# Fitting a minibinder to a MarR-type protein from Nocardiopsis

A tryptophan stood out on one helix of the target, its broad ring about two turns from an arginine. It belonged to an HTH marR-type domain-containing protein from Nocardiopsis, possibly represented here by a single domain.

Target sequence: MAGRSSRYWLQHLDRLIDGGFDRMLEGRGLTRRHWQIVHSLNQEPLSVQDLETRVAPFLADDVSDLAPDIDELRERGWVVSRTDGRLALTDKGESVHDELWQEVQDHRARVTQDISAEEYQATVDVLSRMAGNEERR

Starting binder, 75 residues: MTEMERLKAQARELAERAFNETPVKDFDAGLQWTLIADPESGVEANVDILALSDERASVTVTTKKERVKFTIEKR

Here is the predicted structure of the unmutated complex.
Amino acid sequence: MAGRSSRYWLQHLDRLIDGGFDRMLEGRGLTRRHWQIVHSLNQEPLSVQDLETRVAPFLADDVSDLAPDIDELRERGWVVSRTDGRLALTDKGESVHDELWQEVQDHRARVTQDISAEEYQATVDVLSRMAGNEERR
Amino acid sequence: MTEMERLKAQARELAERAFNETPVKDFDAGLQWTLIADPESGVEANVDILALSDERASVTVTTKKERVKFTIEKR
């Protein structure tokens, strides 16, 4: 490990964390888009338009809408349309979200294993200060 | 008073600062989090921020035993 730069570790850790999250979802036959829809609706019911606006920043450039993903979640019984036109999670959808959220917490516990909150906070502080120095240049 | 109440207060302050300083599109659900600890008890919590709009965000504070959610507003 000697001689490796901070840039190496930043890029490597980012890839590992991102890939671990996707593998967790793939183990359940889910995509990141499915997760983003379910997680957004867990917060509040949303129109299709509002949901697409909220999720759009995270979509690949070749994705035009969420209709196929929403239809799949409806077919699974996780999402319904309310009479006011907004989408909402069903009780089943809320339960699935809670299971996924627990897996997210378990993933984080592995990433920070044997790392204290103080060490984590100090690391974030140093990274933010380095970013700040570069932004001011 | 309670450790969760202290953690929520700490999380609100951090989340409000982050949300006011970061563009909405930089909040990636499930990957944008930080780790905090209650200074009195040492209990650790993950803090998650999910943008609901340009003006509002949902904050979730998760310990080993419990989870609470609340919203914050910009400015």

All structures were computed, and each effect on binding was a call based on how a prediction model judged the interface, with nothing measured.

That tryptophan was the target's Trp101, and the arginine was Arg108. The binder met the site with its loops and a four-stranded sheet. A script chose the mutations, and we compared each variant with the parent sequence, the best design up to that point.

## The sheet and its neighbouring loops

We began with L50F, on the second strand, where leucine rested against the target's His39 and Gln43. The predicted verdict was beneficial, and this became the parent sequence. Phenylalanine also reached the target's Ser40 and Arg54, so its larger ring probably covered surface that leucine had left open.

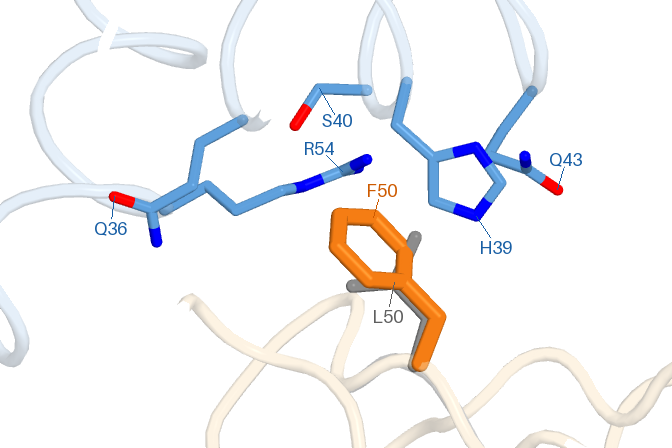
L50F near the target's His39, Ser40, Gln43 and Arg54, with the old side chain gray, the new one orange and target residues blue. Here and below, any dashes link polar atoms that lie close in one sampled model; the text goes by what most predictions agree on, which may be fewer bonds.

Next came L14H with I36T. Leu14, in the binder's helix, had no lasting target contact, and Ile36, on the first strand, grazed the target's Ala117 and Gln121. The pair greatly weakened predicted binding and was dropped. No reliable binding arrangement emerged; replacing two hydrophobic residues may have unsettled the binder's own fold.

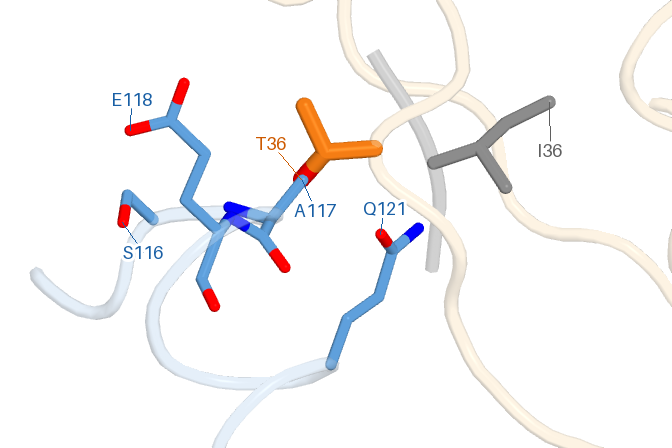
I36T, laid onto the earlier design's pose, near the target's Ala117 and Gln121.

We then combined T34F with F50Y. Thr34 brushed the target's Tyr120, while Phe50 held the patch around His39. Under this variant, interaction was predicted to be favoured, and both mutations were carried forward. Phe34 stayed peripheral, though the binder's Trp33 gained a backbone hydrogen bond to Tyr120. Tyr50 added the target's Phe58 and a hydrogen bond to Ser40. A hydroxyl plausibly suited this partly polar patch, but neither mutation was tested alone.

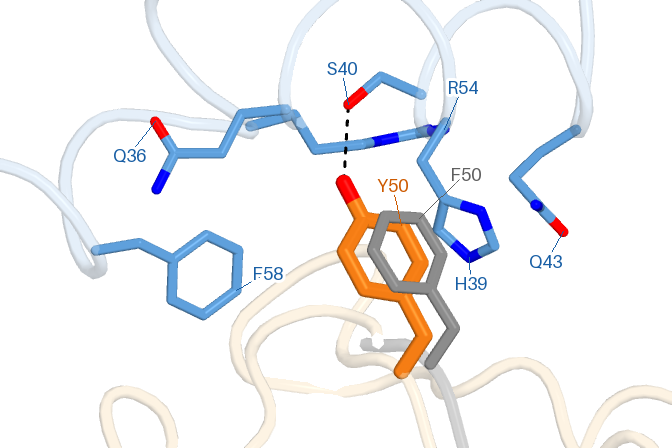
F50Y among the target's His39, Ser40, Gln43, Arg54 and Phe58.

D28E, L35T and D48S came together. On the target, Asp28 had engaged Gln36 and Phe58; Leu35 lay against Thr112, Ala117 and Tyr120; and Asp48 touched Trp101 and formed a salt bridge with Arg108. This was predicted to be a poorer binder, and the parent sequence stayed. Glu28 paired with the target's Arg32, but Thr35 lost Thr112 and Ser48 offered Arg108 only a hydrogen bond. Either loss could have mattered.

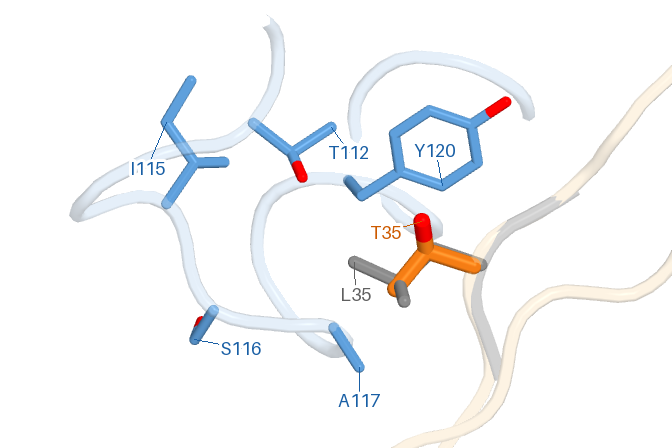
L35T near the target's Thr112, Ala117 and Tyr120.

K25H, D48N and L52F followed. Lys25 skimmed the target's Pro57 and Phe58, Asp48 held its salt bridge, and Leu52 met the target's Gln43 and Arg54. The computed verdict was detrimental, so we kept none. His25 remained marginal, Phe52 lost Arg54, and neutral Asn48 lost Arg108. Removing that negative charge was again a plausible cost.

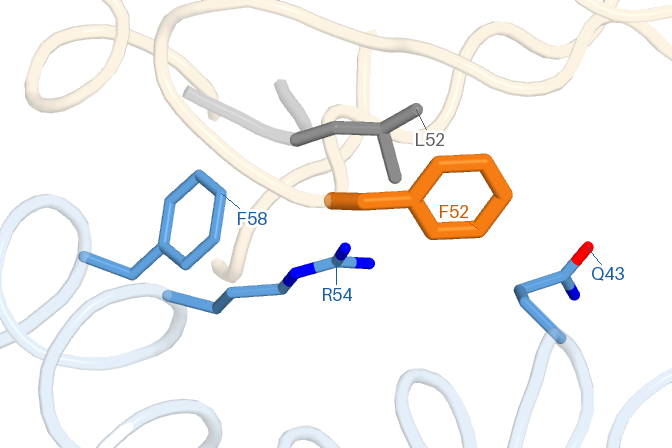
L52F beside the target's Gln43, Arg54 and Phe58.

Then came A51V and K69L. Ala51 lightly touched the target's Arg54 and Phe58, and Lys69, on the fourth strand, hydrogen-bonded to its Gln43. The pair had essentially no effect on predicted binding and was not retained. Val51 stayed marginal and Leu69 lost the bond, perhaps offset by a new one from the binder's Arg67 to the target's Asn42.

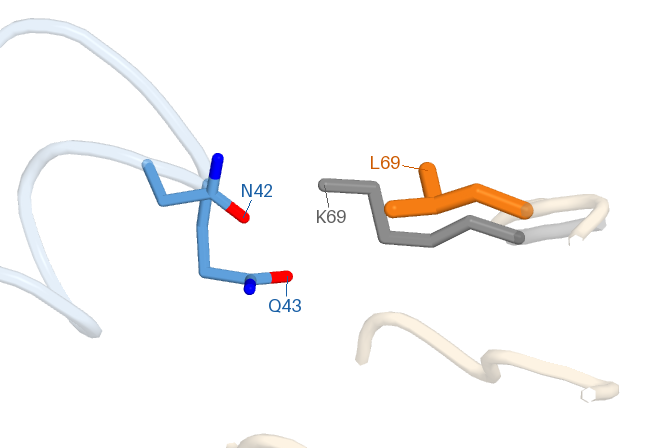
K69L near the target's Asn42 and Gln43.

## Around the target's Tyr120 and Gln105

L35Y with N46T changed the leucine beside the target's Tyr120 and a second-strand asparagine that hydrogen-bonded to its Gln105. Interaction was predicted to be disfavoured, and the variant was set aside. Thr46 kept the bond, while Tyr35 exchanged the target's Thr112 for Ser116, perhaps fitting less snugly. The binder's Arg67 also lost its salt bridge with the target's Asp98.

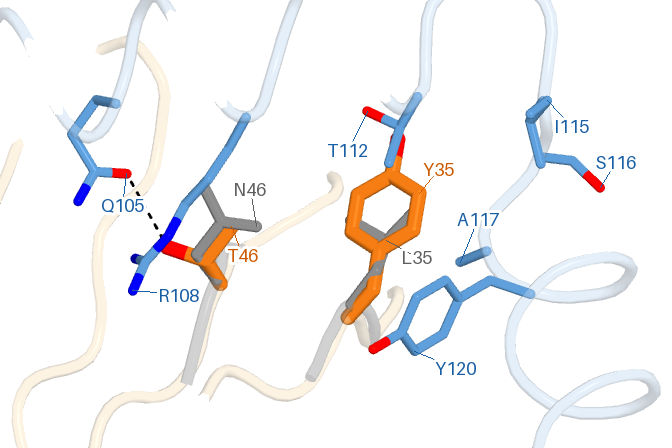
L35Y and N46T with the target's Gln105, Thr112, Ser116, Ala117 and Tyr120.

L35D, A37S and N46D revisited those positions and added an alanine at the fringe of the target's Ala117 and Gln121. The result was likely a far poorer binder, by prediction, and was discarded. Ser37 changed little, and Asp46 traded Gln105 for a salt bridge with Arg108. Asp35 lost Thr112 and put a charge against largely nonpolar surface, where shedding its water was probably costly.

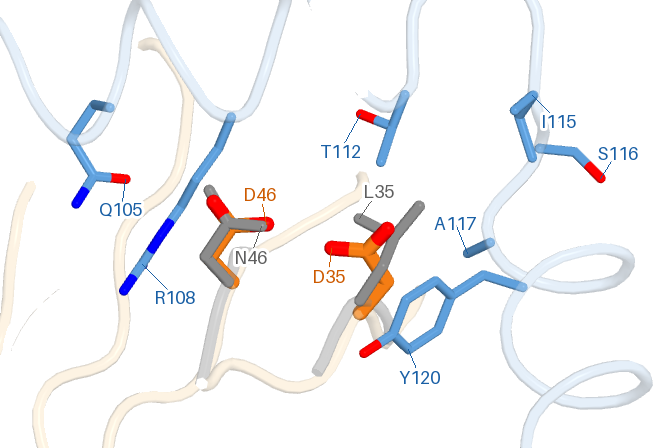
L35D and N46D with the target's Gln105, Arg108, Thr112, Ala117 and Tyr120.

V24L and L35M altered a loop valine resting on the target's Pro57 and, again, the leucine beside Tyr120. The predicted verdict was inconsequential, leaving the parent sequence in place. Leu24 lost Pro57, but Met35 preserved all of leucine's contacts, as a flexible hydrophobic side chain reasonably might.

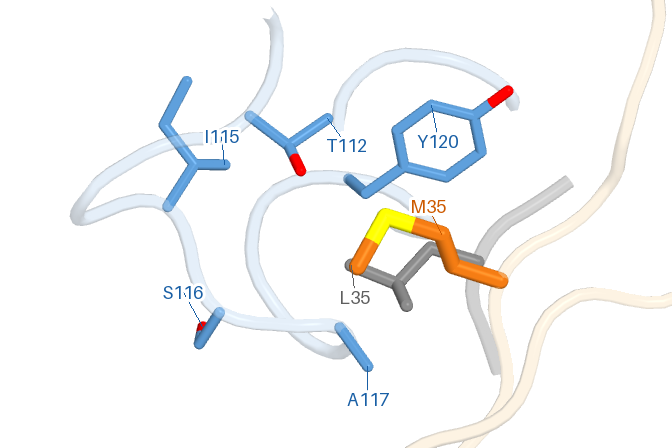
L35M against the target's Thr112, Ala117 and Tyr120.

## The loops near the target's Trp35 and Arg54

A29G removed the methyl group of a loop residue that touched the target's Trp35 and His39 and made a backbone hydrogen bond to Trp35. Predicted binding was about unchanged, and we did not keep it. Gly29 lost those contacts, while the binder's Leu31 gained Trp101, suggesting a loop able to settle in different ways.

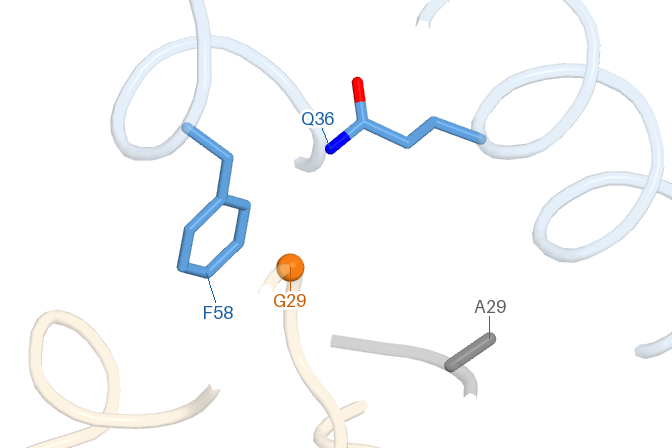
A29G, with the old binder laid onto the new pose, near the target's Gln36 and Phe58.

S53G replaced a loop serine with no persistent target contact. Interaction was predicted to be largely unaffected, and the parent sequence stood. Gly53 only grazed the target's Arg54, and contacts around the binder's Asp28 reshuffled without evident benefit.

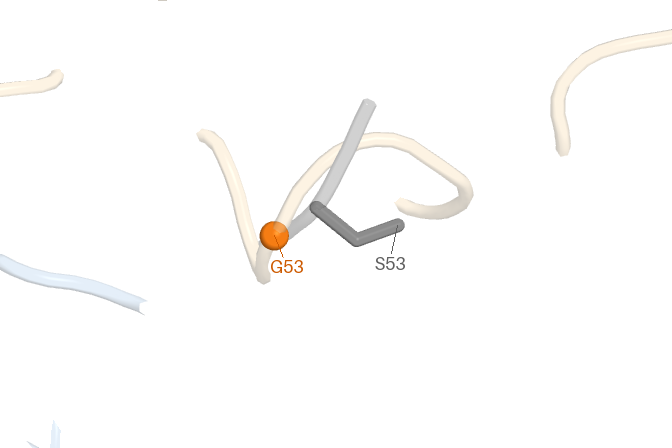
S53G, with no target residue close enough to be drawn.

Next were L31V, L35F and L52A. Leu31 brushed the target's Asp18, Arg32 and Arg108, Leu35 occupied its usual patch, and Leu52 met Gln43 and Arg54. This variant was predicted to be on par with the parent sequence and went no further. Val31 found the target's Ile17 and Phe21, Phe35 matched leucine's contacts, and Ala52 kept only a backbone hydrogen bond to Arg54. Gains and losses may have cancelled.

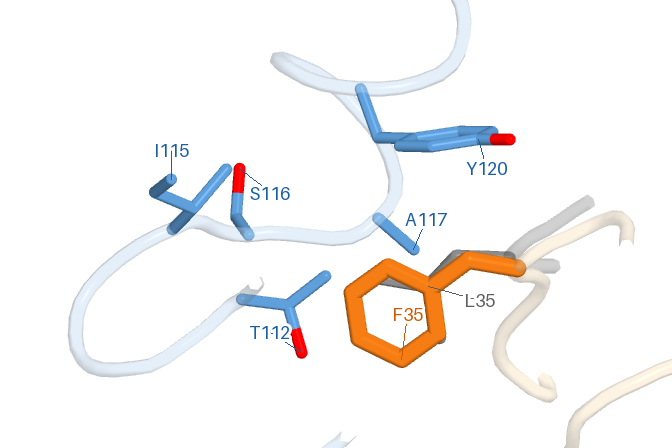
L35F against the target's Thr112, Ala117 and Tyr120.

A29G and S53G then returned alongside F34Y. Ala29 still touched the target's Trp35 and His39, Ser53 had no steady partner, and Phe34 skimmed Tyr120. The computed verdict was beneficial, and all three entered the parent sequence. The new residues made only glancing contacts, and the binder's Leu52 lost its backbone bond to Arg54, so the contacts did not explain the gain. Neither glycine had helped alone, leaving Tyr34 or the combination as candidates.

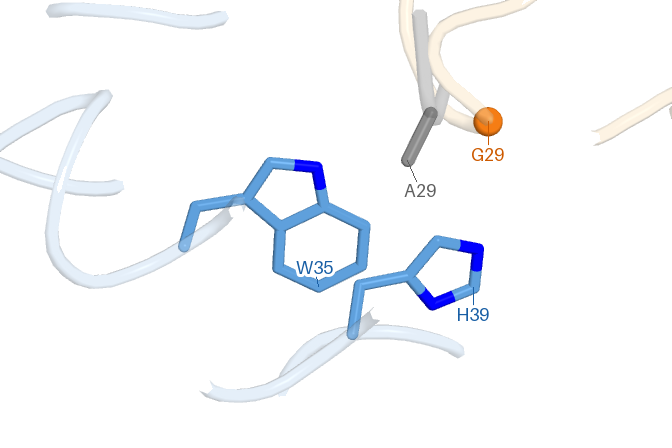
A29G beside the target's Trp35 and His39.

## The surface around the target's Arg108

W33D replaced a loop tryptophan that lay against the target's Ile17, Arg108 and Val111, with a backbone hydrogen bond to Tyr120. It greatly weakened predicted binding and was rejected. Asp33 kept that bond and formed a salt bridge with Arg108, but lost Ile17 and Val111. With Leu31 still nearby in the binder, the charge apparently could not make up for the lost hydrophobic cover.

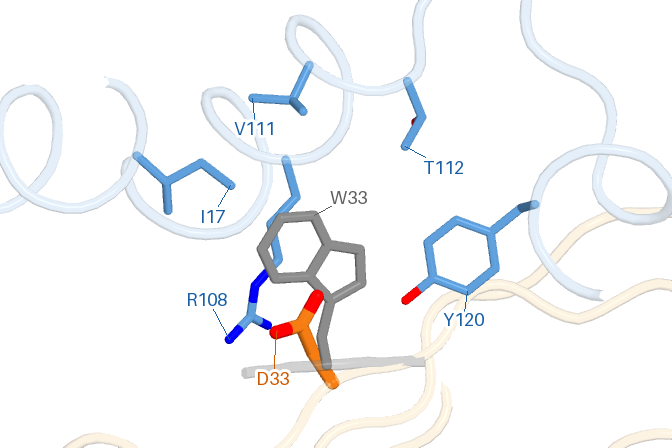
W33D among the target's Ile17, Arg108, Val111 and Tyr120.

G30L, W33Y and Y34P changed that tryptophan, a glycine whose backbone bonded to Arg108, and the tyrosine skimming Tyr120. Interaction was predicted to be disfavoured, and none was kept. Leu30 reached the target's Phe21 and Trp35 but lost the backbone bond, Tyr33 missed Ile17 and Val111, and Pro34 stayed peripheral. The smaller ring or a stiffer backbone could have been responsible.

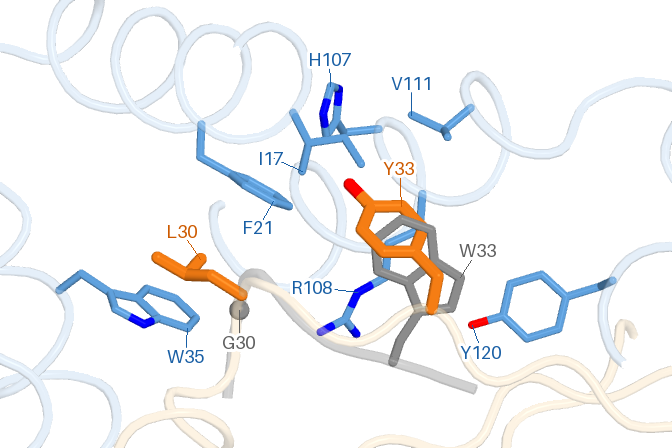
W33Y and G30L with the target's Ile17, Phe21, Trp35, Arg108 and Val111.

## Across the whole interface

K25Y and L52A changed a lysine now resting on the target's Pro57 and the leucine against its Gln43 and Arg54. The prediction was a poorer binder, so the parent sequence remained. Tyr25 added the target's Phe58, but the binder's Val24 lost Pro57 and Ala52 only brushed Arg54. Since L52A had been tolerated in other company, we could not blame it alone.

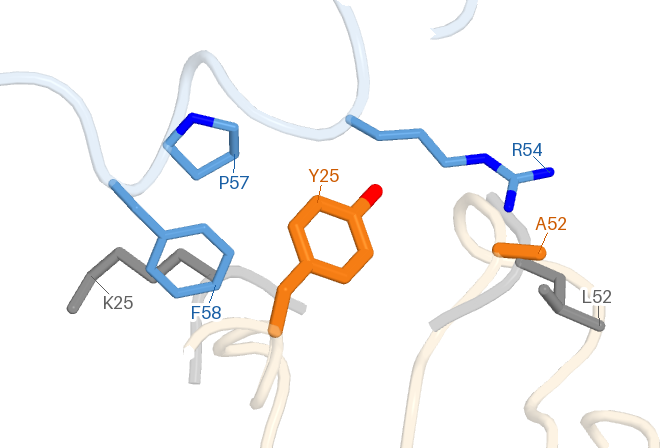
K25Y and L52A, with the old binder laid onto the new pose, near the target's Arg54, Pro57 and Phe58.

V24F, I36T and N46E altered residues that had, respectively, touched the target's Pro57, grazed its Ala117 and Gln121, and bonded to its Gln105. The predicted verdict was strongly detrimental, and we dropped them. As with the earlier I36T variant, no dependable arrangement emerged, hinting that Ile36 supported the binder's fold.

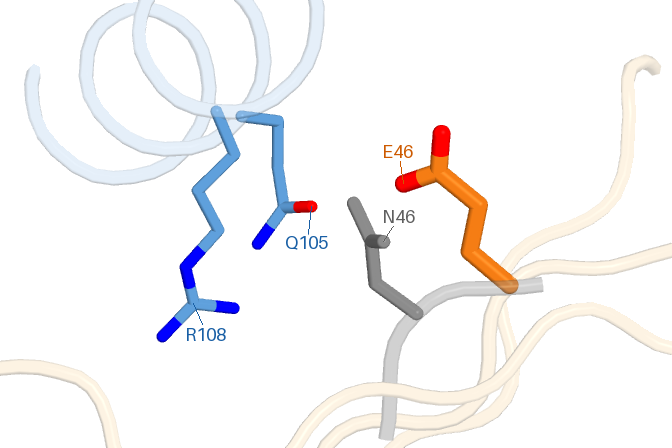
N46E near the target's Gln105 and Arg108.

W33D reappeared with L31T, which replaced a leucine now lying against the target's Ile17, Asp18 and Phe21. The pair had little effect on predicted binding and was not adopted. Asp33 made the same contacts as before, Thr31 merely grazed Arg108, and the binder's Asn46 gained a hydrogen bond to that arginine. L31T therefore appeared to offset the cost of W33D, though the contacts did not clearly show how.

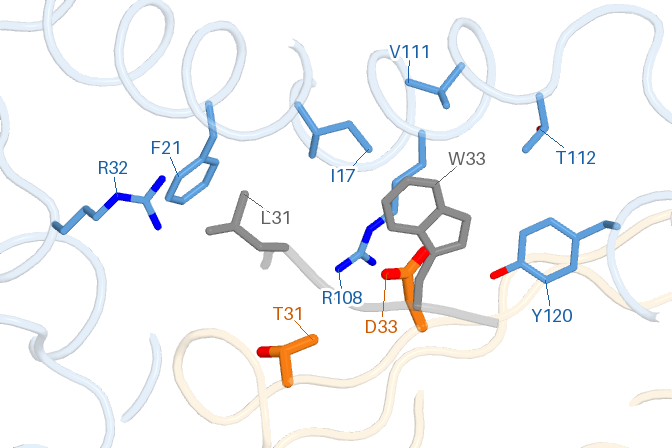
W33D and L31T with the target's Ile17, Phe21, Arg108, Val111 and Tyr120.

W33Q came with I36Y, changing the tryptophan over the target's Arg108 and the isoleucine at the edge of its Ala117 and Gln121. Interaction was predicted to be strongly disfavoured, and the variant was abandoned. Neither new residue held a steady target contact, and the binder's Gly30 lost its bond to Arg108, suggesting that this stretch had shifted away.

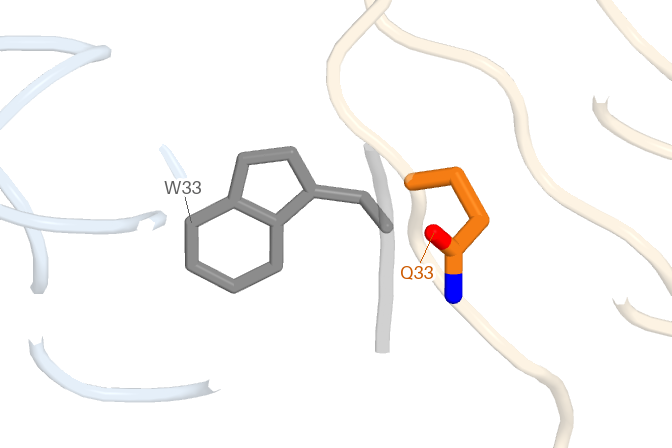
W33Q, with the old binder laid onto the new pose and no target residue close enough to be drawn.

## The final complex

The best design overall was the variant that added A29G, F34Y and S53G. Relative to the start it carried A29G, T34Y, L50Y and S53G, and it was predicted to bind far better, with a confidently modelled interface.

Final sequence: MTEMERLKAQARELAERAFNETPVKDFDGGLQWYLIADPESGVEANVDIYALGDERASVTVTTKKERVKFTIEKR

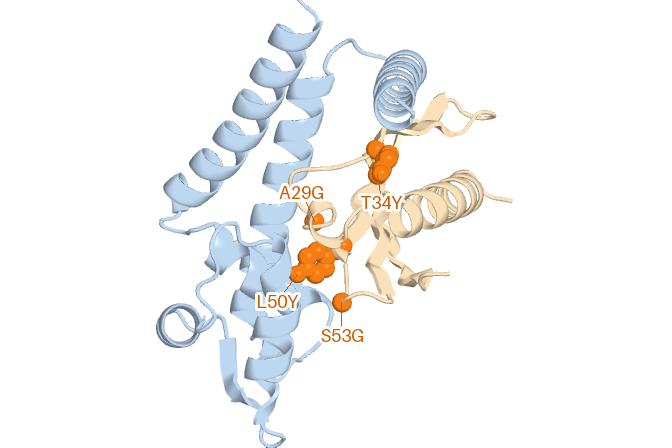
The whole final complex, with the target pale blue, the binder pale orange and side chains that differ from the start as orange spheres.

The predictions favoured an aromatic residue at binder position 50, with tyrosine covering the target's His39, Gln43 and Phe58 and bonding to Ser40. They favoured tryptophan at 33, spanning the target's Ile17, Arg108 and Val111, although aspartate was tolerated alongside Thr31. Position 35 suited a nonpolar side chain against the target's Thr112, Ala117 and Tyr120, whether leucine, methionine or phenylalanine.

On evidence from combined mutations, they also favoured keeping the binder's Asp48 and Gly30 facing Arg108, and its Asn46 facing Gln105. The changes to avoid, on similar evidence, were polar or charged residues at 35 and replacements for Ile36. A new salt bridge to the target was never, by itself, a sign of better predicted binding.